# Tuning an antibody Fv against an Actinomycetospora DUF3558 protein

The target, a DUF3558 domain-containing protein from Actinomycetospora: MALLASCSTPAPDLPSPSTSPTSARYGAPVVDAPRDVTAYAGQPCTLLSGSELQALGLRGPGVQRTSVDVQECSWPTAERGRLAMAVNADRDLLVDTYRSRVLPIFVPTTVEGMPAVRQRSRPDDNTCTVTTGLGPRQALETEWSGLTSRQTTDPCARAEEAIALVVRKLPPQR

The starting antibody Fv, heavy and light chains: VH: QVQLVQSGGGVVQPGRSLKLSCLASGYTDDFYPINWVKQRPGRGLEWIGRIDAEDDEIHYNQDFKDRFTISRDKSKNTLYLQMNSLRPEDTAVYYCARSNKKVIYDWGQGTLVTVSS VL: DIQMTQSPSTLSASVGDRVTITCKASENIYGGLSWYQQKPGKAPKLLIYGALRLLTGVPSRFSGSGSGTDFTLTISSLQPDDFATYYCGQNNDTPTTFGQGTKVEVK

Predicted starting complex, target first:
């Protein structure tokens, strides 16, 4: 009478995901379907149309300015806040953001299939910065500022609404 | 192409007052915070304060709050630093500088103030 | 207040040298550090923000690293134009504060 011996082979080790500080991407996701934002780099106030601004509760025209070393557009809200958007077309800003984490709250997310990260100083801050990766050297930096003590306004969600409108109309990167 | 053009410096006696100006020349935008920074001769940089763009809220370094006042005239696109009860240690170059919430990135040319008897 | 401490205060170097300047924050500022270059009689000029984000137009021999409390500015091969005083600064918390400066001078 033969005894059946169960030989179970351990499953092969799955590769561990590496998120070490010295990795080439520092944990930043790869953009699977890159988008081309380069047409907007010199004219960021065209990122949102009049109807898109109205849908966000913003008023045009926006104000274009140089913010640090990039062109930025700002649109005021009705409540003395603002939306600001800047196009980065000369560096992998998503990777840079993972590498240097400027703010204590760092929450990875996705907007219209694009990897993004919410950044805030405090949970009740009136400001949220969302960095959205669009491709190897393309990103969208978005900041929404609202009323300081209002609990019904989530500046991160508002920023992501604006990002979604932009991403939907960007052509594929070639 | 916004330039910060400073004026109003000079030599004054201790105890007197002086008002420095910082003109934002070029494109006008109302959405830029502006800072004042002090640098004594041969010394480092010391932040005085900032006026925020949207709400004109003013933030001071407490070391300066009792004698220095920051204000803005939007019709002239000009920021001011009112300095009262001046002391010899106030002898410095004073910079106005544009920032966002994370970094000071665009500096005026500086204005020399000399406080001496 | 967050104190920023630079090291060294003065550094003598020759063209072609690798130069390293450190900056230590008294509290965690994450990546909220900027580096400035200042030449005599001139305003400071921003080189790096976010600890490692090199401004457009700044030569690639400049680099930044670090996070938390310990940060480094590196010039990989010093050029004649790089003799200057360098400051770190943080604008993450009010008041904005700067390091005391590092003068890089000809050996």
């Amino acid at each position: 009478m033969a005894l059946l011996a169960s030989c179970s082979t351990p499953a092969p080790d799955l590769p561990s995901p590496s998120t070490s500080p010295t990795s080439a991407r520092y944990g930043a996701p790869v953009v699977d379907a890159p988008r081309d934002v380069t047409a907007y780099a010199g004219q960021p106030c065209t990122l949102l149309s009049g109807s898109e601004l109205q849908a966000l509760g913003l008023r045009g025209p926006g104000v274009q300015r140089t913010s640090v070393d990039v062109q930025e557009c700002s649109w005021p809200t009705a409540e003395r806040g603002r939306l600001a958007m800047a196009v980065n077309a000369d560096r992998d800003l998503l990777v840079d953001t993972y590498r240097s984490r400027v703010l204590p709250i760092f929450v990875p997310t996705t907007v219209e299939g694009m990897p993004a990260v919410r950044q805030r100083s405090r949970p009740d801050d009136n400001t949220c910065t969302v960095t959205t990766g669009l491709g190897p050297r393309q990103a969208l930096e978005t900041e929404w500022s609202g009323l300081t003590s209002r609990q019904t306004t989530d500046p991160c969600a508002r920023a992501e609404e604006a990002i979604a409108l932009v991403v939907r109309k960007l052509p594929p990167q070639r | 192409q916004v330039q910060l053009v400073q004026s109003g410096g000079g030599v004054v006696q201790p105890g007197r007052s002086l008002k420095l100006s910082c003109l934002a020349s070029g494109y006008t935008d109302d959405f830029y915070p502006i800072n004042w920074v002090k640098q004594r001769p041969g010394r480092g940089l010391e932040w005085i304060g900032r006026i925020d763009a949207e709400d004109d809220e003013i933030h001071y370094n407490q070391d300066f709050k009792d004698r220095f006042t920051i204000s803005r005239d939007k019709s002239k696109n000009t920021l001011y630093l009112q300095m009262n009860s001046l002391r010899p240690e106030d002898t410095a170059v004073y910079y106005c500088a544009r920032s966002n919430k994370k970094v000071i990135y665009d500096w005026g040319q500086g204005t020399l103030v000399t406080v001496s008897s | 207040d967050i104190q920023m401490t630079q090291s060294p205060s003065t550094l003598s170097a020759s063209v072609g040298d690798r130069v390293t300047i450190t900056c230590k924050a008294s509290e965690n500022i994450y990546g909220g550090l900027s580096w400035y270059q200042q030449k005599p009689g001139k305003a400071p000029k921003l080189l790096i923000y976010g600890a490692l984000r090199l401004l457009t137009g700044v030569p690639s021999r400049f680099s930044g690293s670090g996070s938390g409390t310990d940060f480094t500015l590196t010039i990989s091969s010093l050029q004649p134009d790089d003799f200057a005083t360098y400051y770190c600064g943080q604008n993450n918390d009010t008041p904005t504060t700067f390091g005391q400066g590092t003068k890089v001078e000809v050996k």

Numbering runs sequentially along each chain. Antibody residues are labelled heavy or light, and all others belong to the target. The structures and binding effects here are computed estimates that experiments would have to confirm.

In the starting model, light CDR-L2 lay along the target's helical Leu93 to Ser100 stretch and reached loop residues Val68 and Asp69. CDR-L1 and CDR-H3 met the loop from Arg101 to Pro104, while CDR-H1 and CDR-H2 faced Arg65 and Arg82. Each mutant was compared with the parent sequence, the best design up to that point.

Mutant 1. The binder with heavy Lys101 to Leu was predicted to bind less avidly than the parent sequence, which was kept. The lysine had hydrogen-bonded to target Thr127, whereas leucine could only rest against it. Nonpolar contact was apparently a poor substitute at this polar spot.

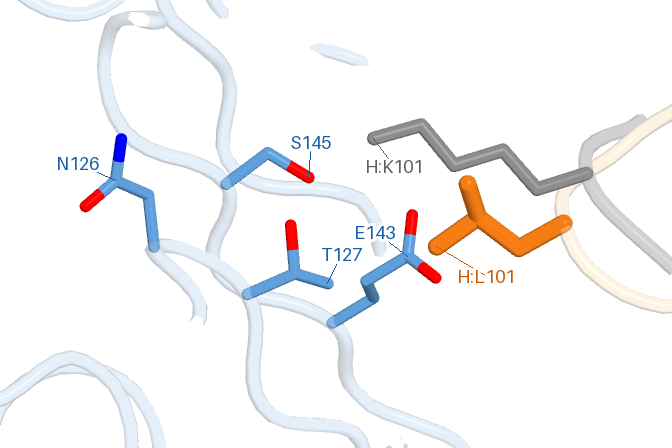
Heavy Lys101 to Leu near target Thr127 and Glu143, with the old side chain gray, the new one orange and target residues blue. Here and below, any dashes link polar atoms that lie close in one sampled model; the text goes by what most predictions agree on, which may be fewer bonds.

Mutant 2. Grafting light Arg53 to Tyr onto the parent sequence improved its modelled grip, and the swap was carried forward. Arginine had touched target Leu93 and hydrogen-bonded to Thr97. Tyrosine lay against Leu93 and Asp96, with hydrogen bonds to Ser100 and the backbone of Asp96 and Thr97, so a ring with a polar tip seemed to suit this helix. Elsewhere, heavy Lys102 gained a salt bridge to target Glu141, while heavy Lys101 lost its bond to Thr127.

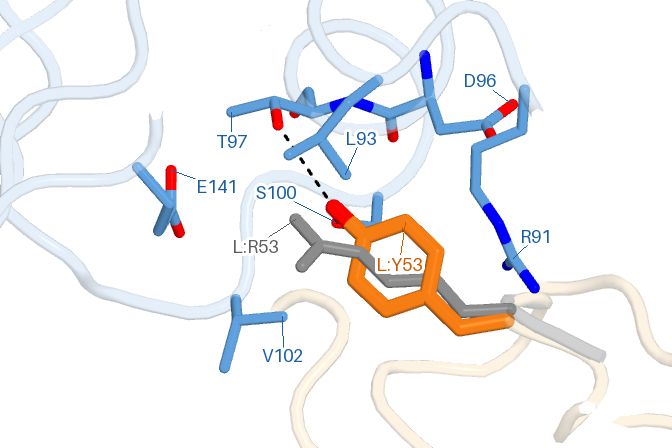
Light Arg53 to Tyr among target Leu93, Asp96, Thr97 and Ser100.

Mutant 3. Light Leu55 to Val with light Thr94 to Asn was about neutral for predicted binding, and neither swap was kept. The shorter valine still touched target Asp69 but no longer reached Val68, and light position 94 made no steady contact either way. Light Leu52 and Leu54 also lost contacts with target Asp96 and Arg91, at little apparent cost.

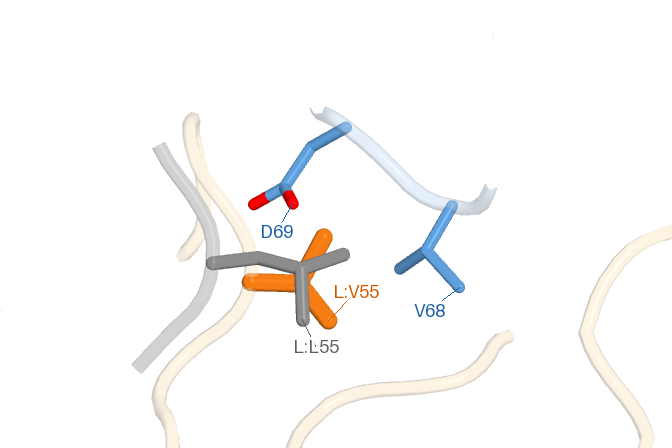
Light Leu55 to Val beside target Val68 and Asp69.

Mutant 4. When heavy Glu54 to Gly was tried, modelled binding held roughly steady, and the parent sequence stayed. In this parent the glutamate only grazed the target around Arg80 and Arg82, so there was probably little to lose. Heavy Phe31 gained a backbone hydrogen bond to Arg82 without evident benefit.

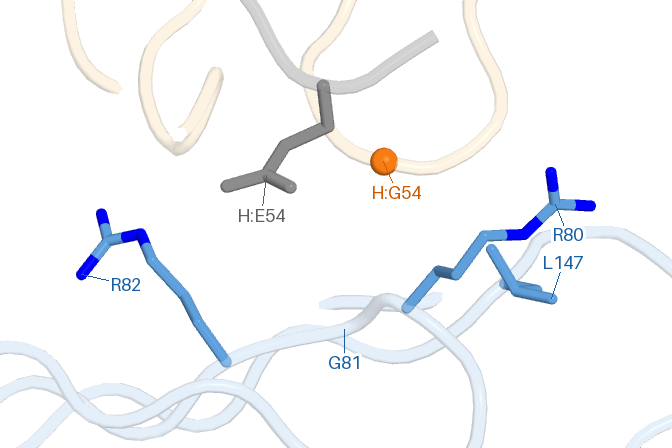
Heavy Glu54 to Gly near target Arg80, Arg82 and Leu147.

Mutant 5. Introducing heavy Tyr32 to Leu sharply lowered predicted affinity, and the mutant was dropped. Tyrosine had lain against target Arg65 and Arg82 and hydrogen-bonded to Glu72. Leucine lacks both ring and hydroxyl, which may have mattered in this parent, but the mutant could not be placed reliably enough to tell.

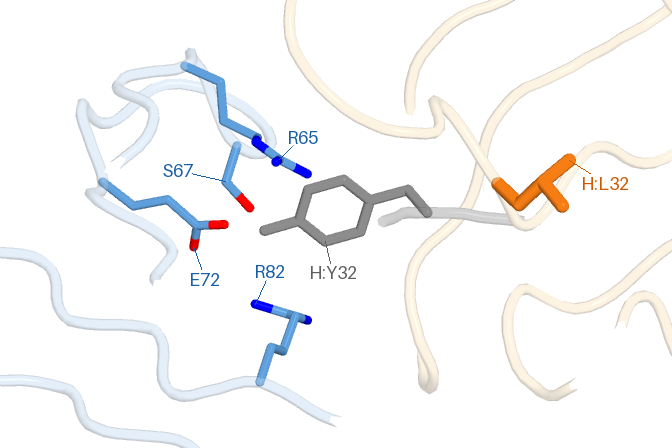
Heavy Tyr32 to Leu, laid onto the earlier design's pose, near target Arg65, Glu72 and Arg82.

Mutant 6. The binder with light Thr56 to Val was expected to bind far less avidly and was discarded. Threonine had nestled against target Asp69, hydrogen-bonding through both backbone and side chain, and the mutant had no dependable binding position. Valine is nearly the same shape but has a methyl in place of the hydroxyl, which points to that hydroxyl as the important feature.

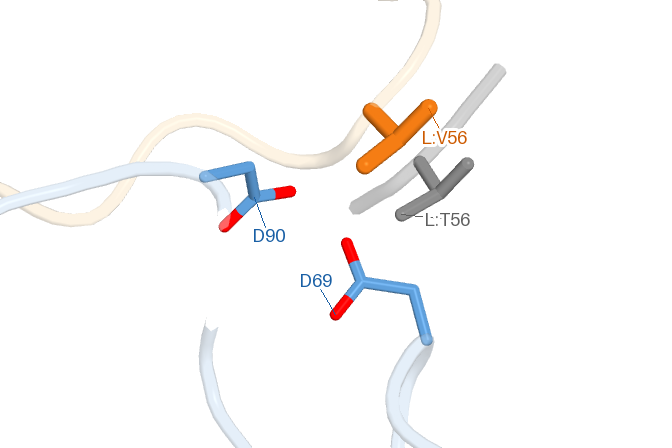
Light Thr56 to Val beside target Asp69 and Asp90.

Mutant 7. Grafting on light Leu52 to Phe and light Leu55 to Val tightened the predicted grip, giving a new parent sequence. Phenylalanine covered the same target residues as leucine, Asp96, Arg99 and Ser100, perhaps more fully with its broad ring. Valine again touched only Asp69, and heavy Glu54 gained a salt bridge to target Arg82. Since the valine had brought no gain in mutant 3, the ring was the likelier contributor, though it was not tested alone.

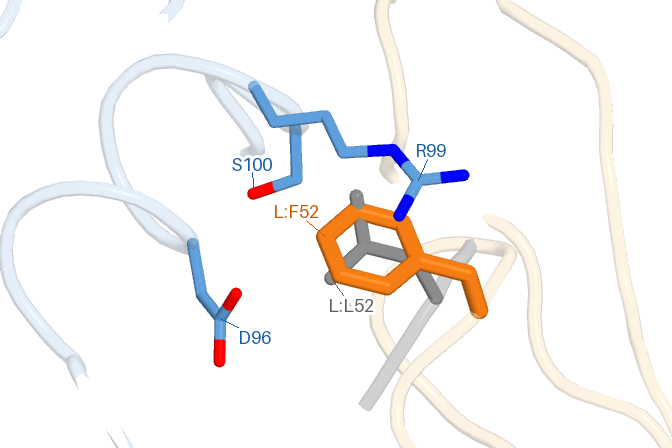
Light Leu52 to Phe against target Asp96, Arg99 and Ser100.

Mutant 8. Light Tyr49 to Met was roughly neutral for computed binding and was not adopted. Both side chains at this framework position leaned on target Val68, suggesting that nonpolar contact sufficed without a ring. New hydrogen bonds from heavy Lys102 to target Gln119 and from light Tyr53 to Arg91 brought no net gain.

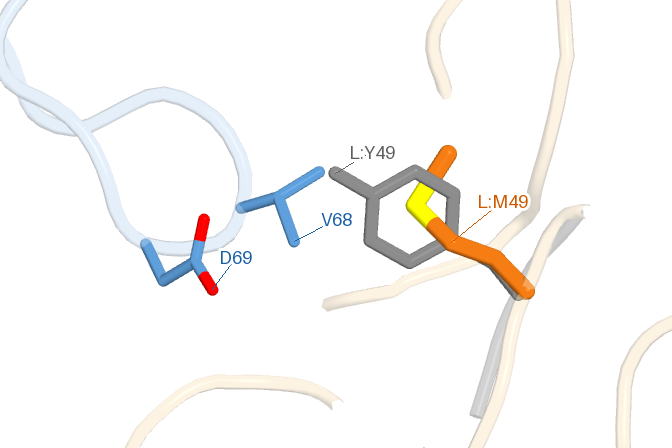
Light Tyr49 to Met beside target Val68 and Asp69.

Mutant 9. With heavy Ala53 to Asn, light Phe52 to Tyr and light Leu54 to Thr, modelled binding held about steady, so the parent sequence remained. Light Tyr52 kept target Arg99 and Ser100 but lost Asp96, while light Thr54 made a backbone hydrogen bond to Arg91. Heavy position 53 had no lasting contact, and heavy Glu54 lost its bridge to Arg82. Small gains and losses may have cancelled.

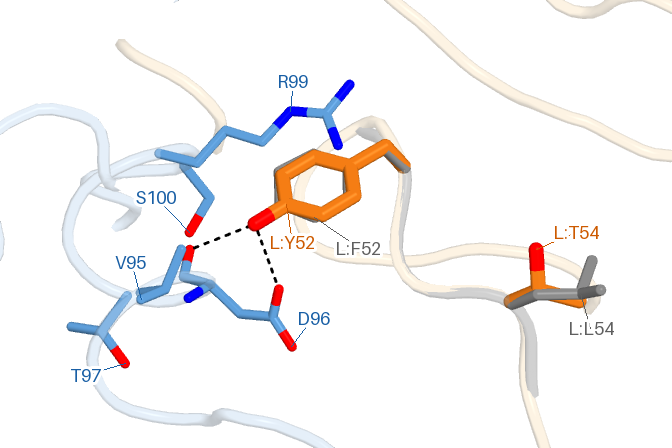
Light Phe52 to Tyr and light Leu54 to Thr, with target Asp96, Arg99 and Ser100.

Mutant 10. Introducing heavy Tyr27 to Trp, heavy Glu57 to Gln and heavy Tyr105 to Gln greatly lowered predicted affinity, and none was kept. Tryptophan lost the tyrosine's contact with target Arg65, and heavy Gln57 merely brushed Thr148. Heavy Gln105 still met Val68, but offered a polar amide to a hydrophobic side chain. Either tyrosine swap could have been costly, and new contacts between heavy Tyr32 and target Ser67 did not compensate.

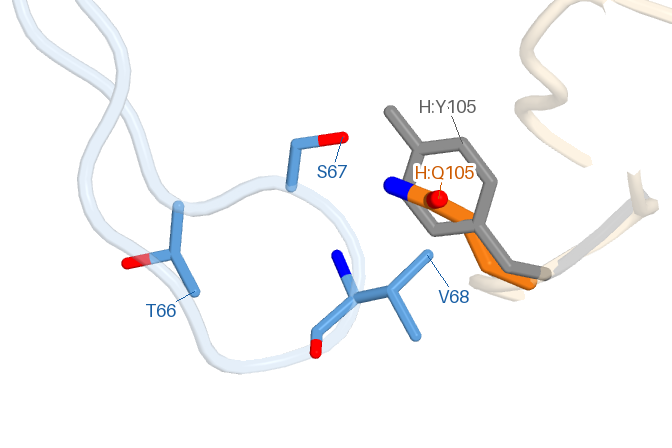
Heavy Tyr105 to Gln near target Thr66, Ser67 and Val68.

Mutant 11. The binder with heavy Tyr32 to Leu, light Asp93 to Gly and light Thr96 to Ser was predicted to bind more avidly, and became the parent sequence. None of the new residues touched the target steadily, and heavy position 32 gave up Arg65. Heavy Tyr27 and Phe31 lost contacts too. In exchange, heavy Asp30 made a backbone hydrogen bond to target Arg65, heavy Asp55 bridged to Arg80, and heavy Lys102 bonded to Gln119, suggesting that the heavy loops had resettled. The same leucine had fared very poorly in mutant 5, so its effect seemed to depend on the surrounding sequence, and no single swap could be credited.

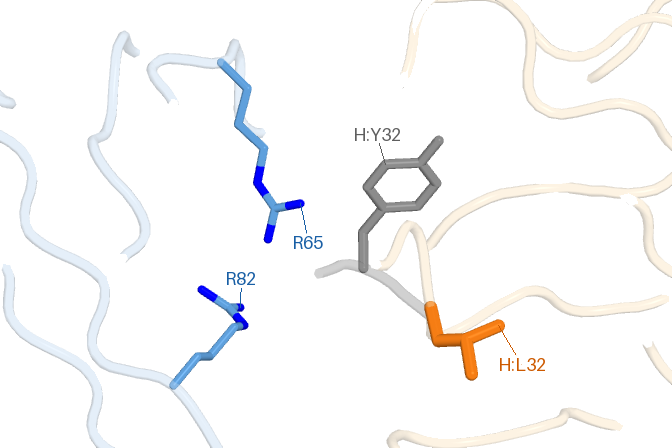
Heavy Tyr32 to Leu near target Arg65 and Arg82.

Mutant 12. Grafting on light Tyr49 to Phe and light Val55 to Tyr loosened the modelled grip, so both were left behind. Phenylalanine kept target Val68, and the new tyrosine touched both Val68 and Asp69. However, heavy Lys101 lost a salt bridge to target Asp125, heavy Lys102 lost Gln119, and heavy Glu54 drew near the like-charged Glu143. Added bulk at light position 55 may have shifted the whole Fv.

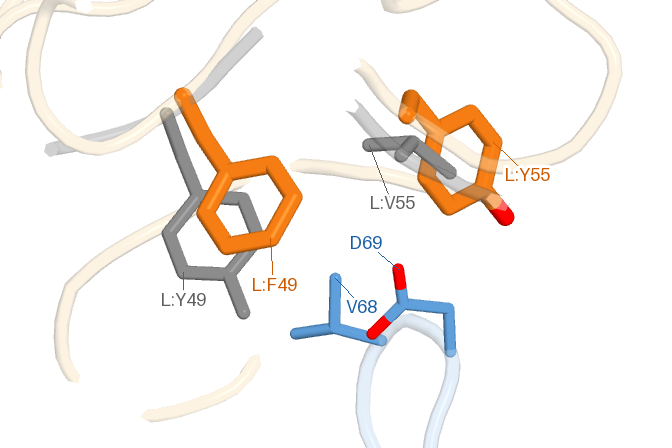
Light Val55 to Tyr and light Tyr49 to Phe beside target Val68 and Asp69.

Mutant 13. Combining heavy Asp55 to Leu, heavy Val103 to Phe and light Tyr30 to Phe was unfavorable for predicted binding, and the parent sequence stood. Leucine gave up the salt bridge to target Arg80, although heavy Asp56 formed one instead. Heavy Phe103 gained a firmer contact with Val68, and light Phe30 kept Arg101 and Pro104. Lost backbone hydrogen bonds to target Arg65 and Thr97 may have outweighed the added packing.

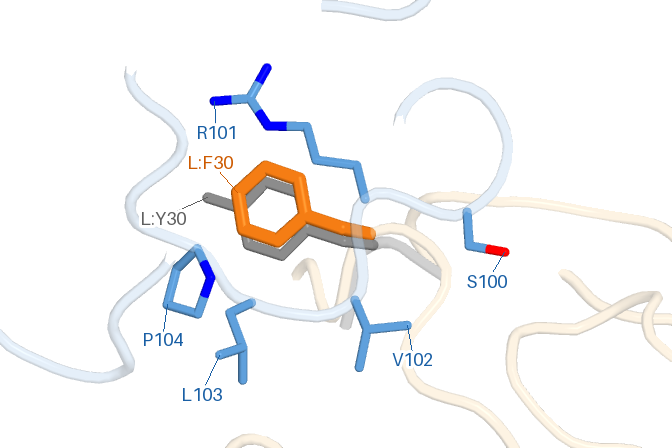
Light Tyr30 to Phe along the target loop from Arg101 to Pro104.

Mutant 14. When heavy Asn100 to Phe and light Tyr30 to Leu were tried, modelled binding dropped steeply, and both were rejected. The asparagine had just skimmed target Ser67 and Val68, while the tyrosine had rested on Arg101 and Pro104. No trustworthy complex emerged, leaving crowding by the new ring and loss of the old one as possible causes.

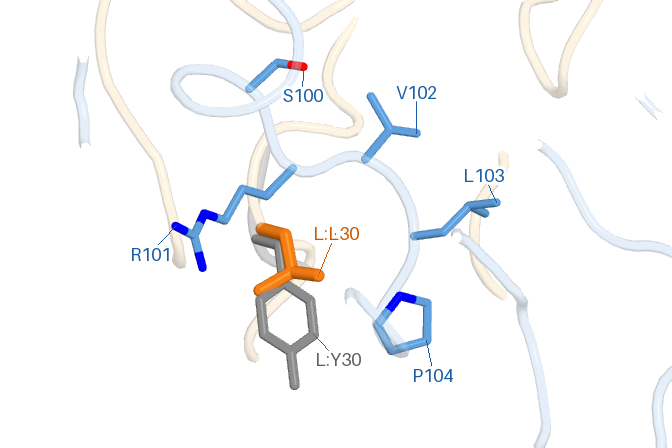
Light Tyr30 to Leu near target Arg101, Leu103 and Pro104.

Mutant 15. Introducing heavy Asp29 to Gln, heavy Asp55 to Thr and heavy Val103 to Ile greatly lowered computed affinity, leaving the parent sequence in place. Heavy position 29 lost its faint contact with target Arg65, threonine could not keep the Arg80 salt bridge, and isoleucine only grazed Val68, as valine had. Heavy Lys102 also let go of target Gln119 and Glu141. Together these losses probably outweighed a new bridge from heavy Glu54 to Arg82.

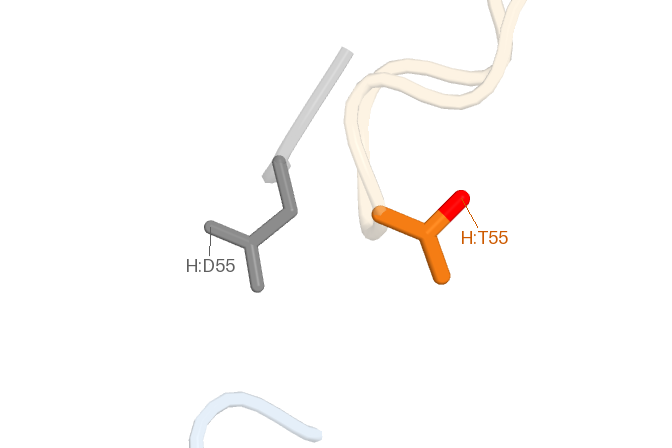
Heavy Asp55 to Thr, with the old binder laid onto the new pose and no target residue close enough to draw.

Mutant 16. The binder with light Tyr30 to Phe and light Gly32 to Arg was expected to bind far less avidly and was set aside. It could not be placed on the target with confidence. Phenylalanine had preserved the tyrosine's contacts in mutant 13, so suspicion fell on the arginine, a long, charged side chain where glycine had sat close to target Val102.

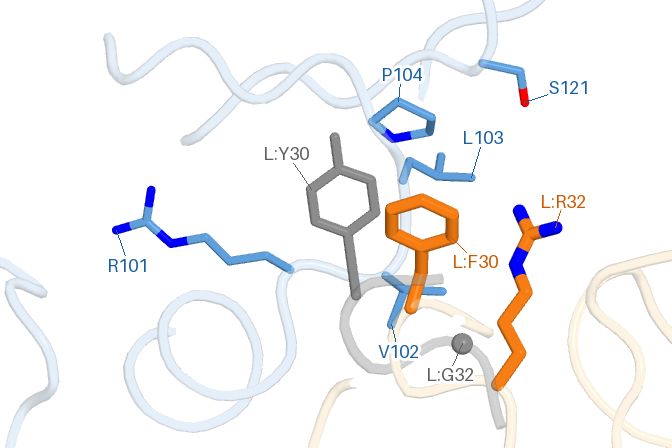
Light Tyr30 to Phe and light Gly32 to Arg near target Arg101, Val102 and Pro104.

Mutant 17. Grafting on heavy Lys102 to Pro severely loosened the predicted grip, and the swap was not kept. Lysine had run along target Val102 and Leu103, with its amine bonding to Gln119 and pairing with Glu141. Proline retained only Leu103, and heavy Lys101 slipped off Thr127. Lost reach and charge likely explained the fall, perhaps along with a more constrained loop.

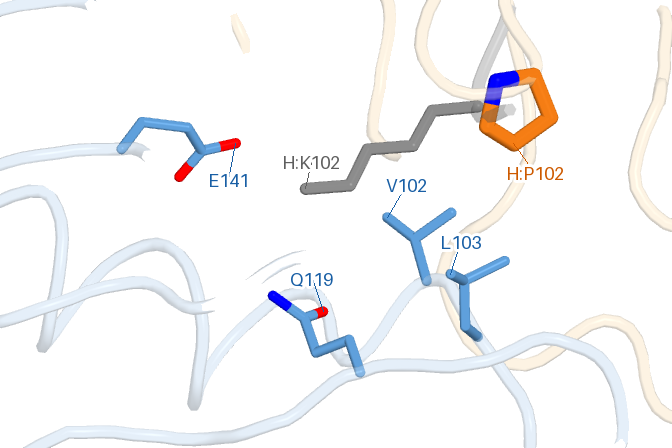
Heavy Lys102 to Pro among target Val102, Leu103, Gln119 and Glu141.

The best design overall was mutant 11, which had a confidently modelled interface and was predicted to bind far better than the start. It carried heavy Tyr32 to Leu and, in the light chain, Leu52 to Phe, Arg53 to Tyr, Leu55 to Val, Asp93 to Gly and Thr96 to Ser.

Its sequence: VH: QVQLVQSGGGVVQPGRSLKLSCLASGYTDDFLPINWVKQRPGRGLEWIGRIDAEDDEIHYNQDFKDRFTISRDKSKNTLYLQMNSLRPEDTAVYYCARSNKKVIYDWGQGTLVTVSS VL: DIQMTQSPSTLSASVGDRVTITCKASENIYGGLSWYQQKPGKAPKLLIYGAFYLVTGVPSRFSGSGSGTDFTLTISSLQPDDFATYYCGQNNGTPSTFGQGTKVEVK

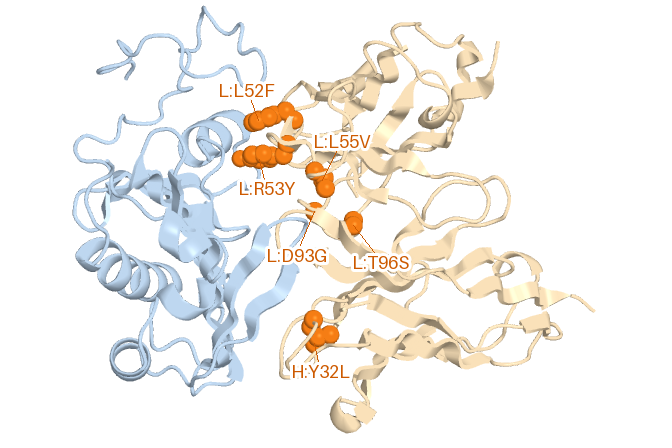
The final complex, with the target pale blue, the binder pale orange and side chains that differ from the start as orange spheres.

For this target, the predictions favored aromatic side chains against the Leu93 to Ser100 helix, most clearly tyrosine at light 53 and probably phenylalanine at light 52. They favored polar anchors too: threonine at light 56 for target Asp69, lysine at heavy 101 for Asp125 and Thr127, and lysine at heavy 102 for Gln119 and Glu141. Evidence from combined swaps more tentatively supported an acid at heavy 55 for target Arg80, and tyrosines at light 30 for Pro104 and heavy 105 for Val68. Light 49 tolerated methionine against Val68.

The predictions argued against replacing those polar anchors with nonpolar residues and, less certainly, against bulk at light 32, light 55 or heavy 100. Leucine at heavy 32 was favored only in the company of other swaps, so it should not be transferred on its own.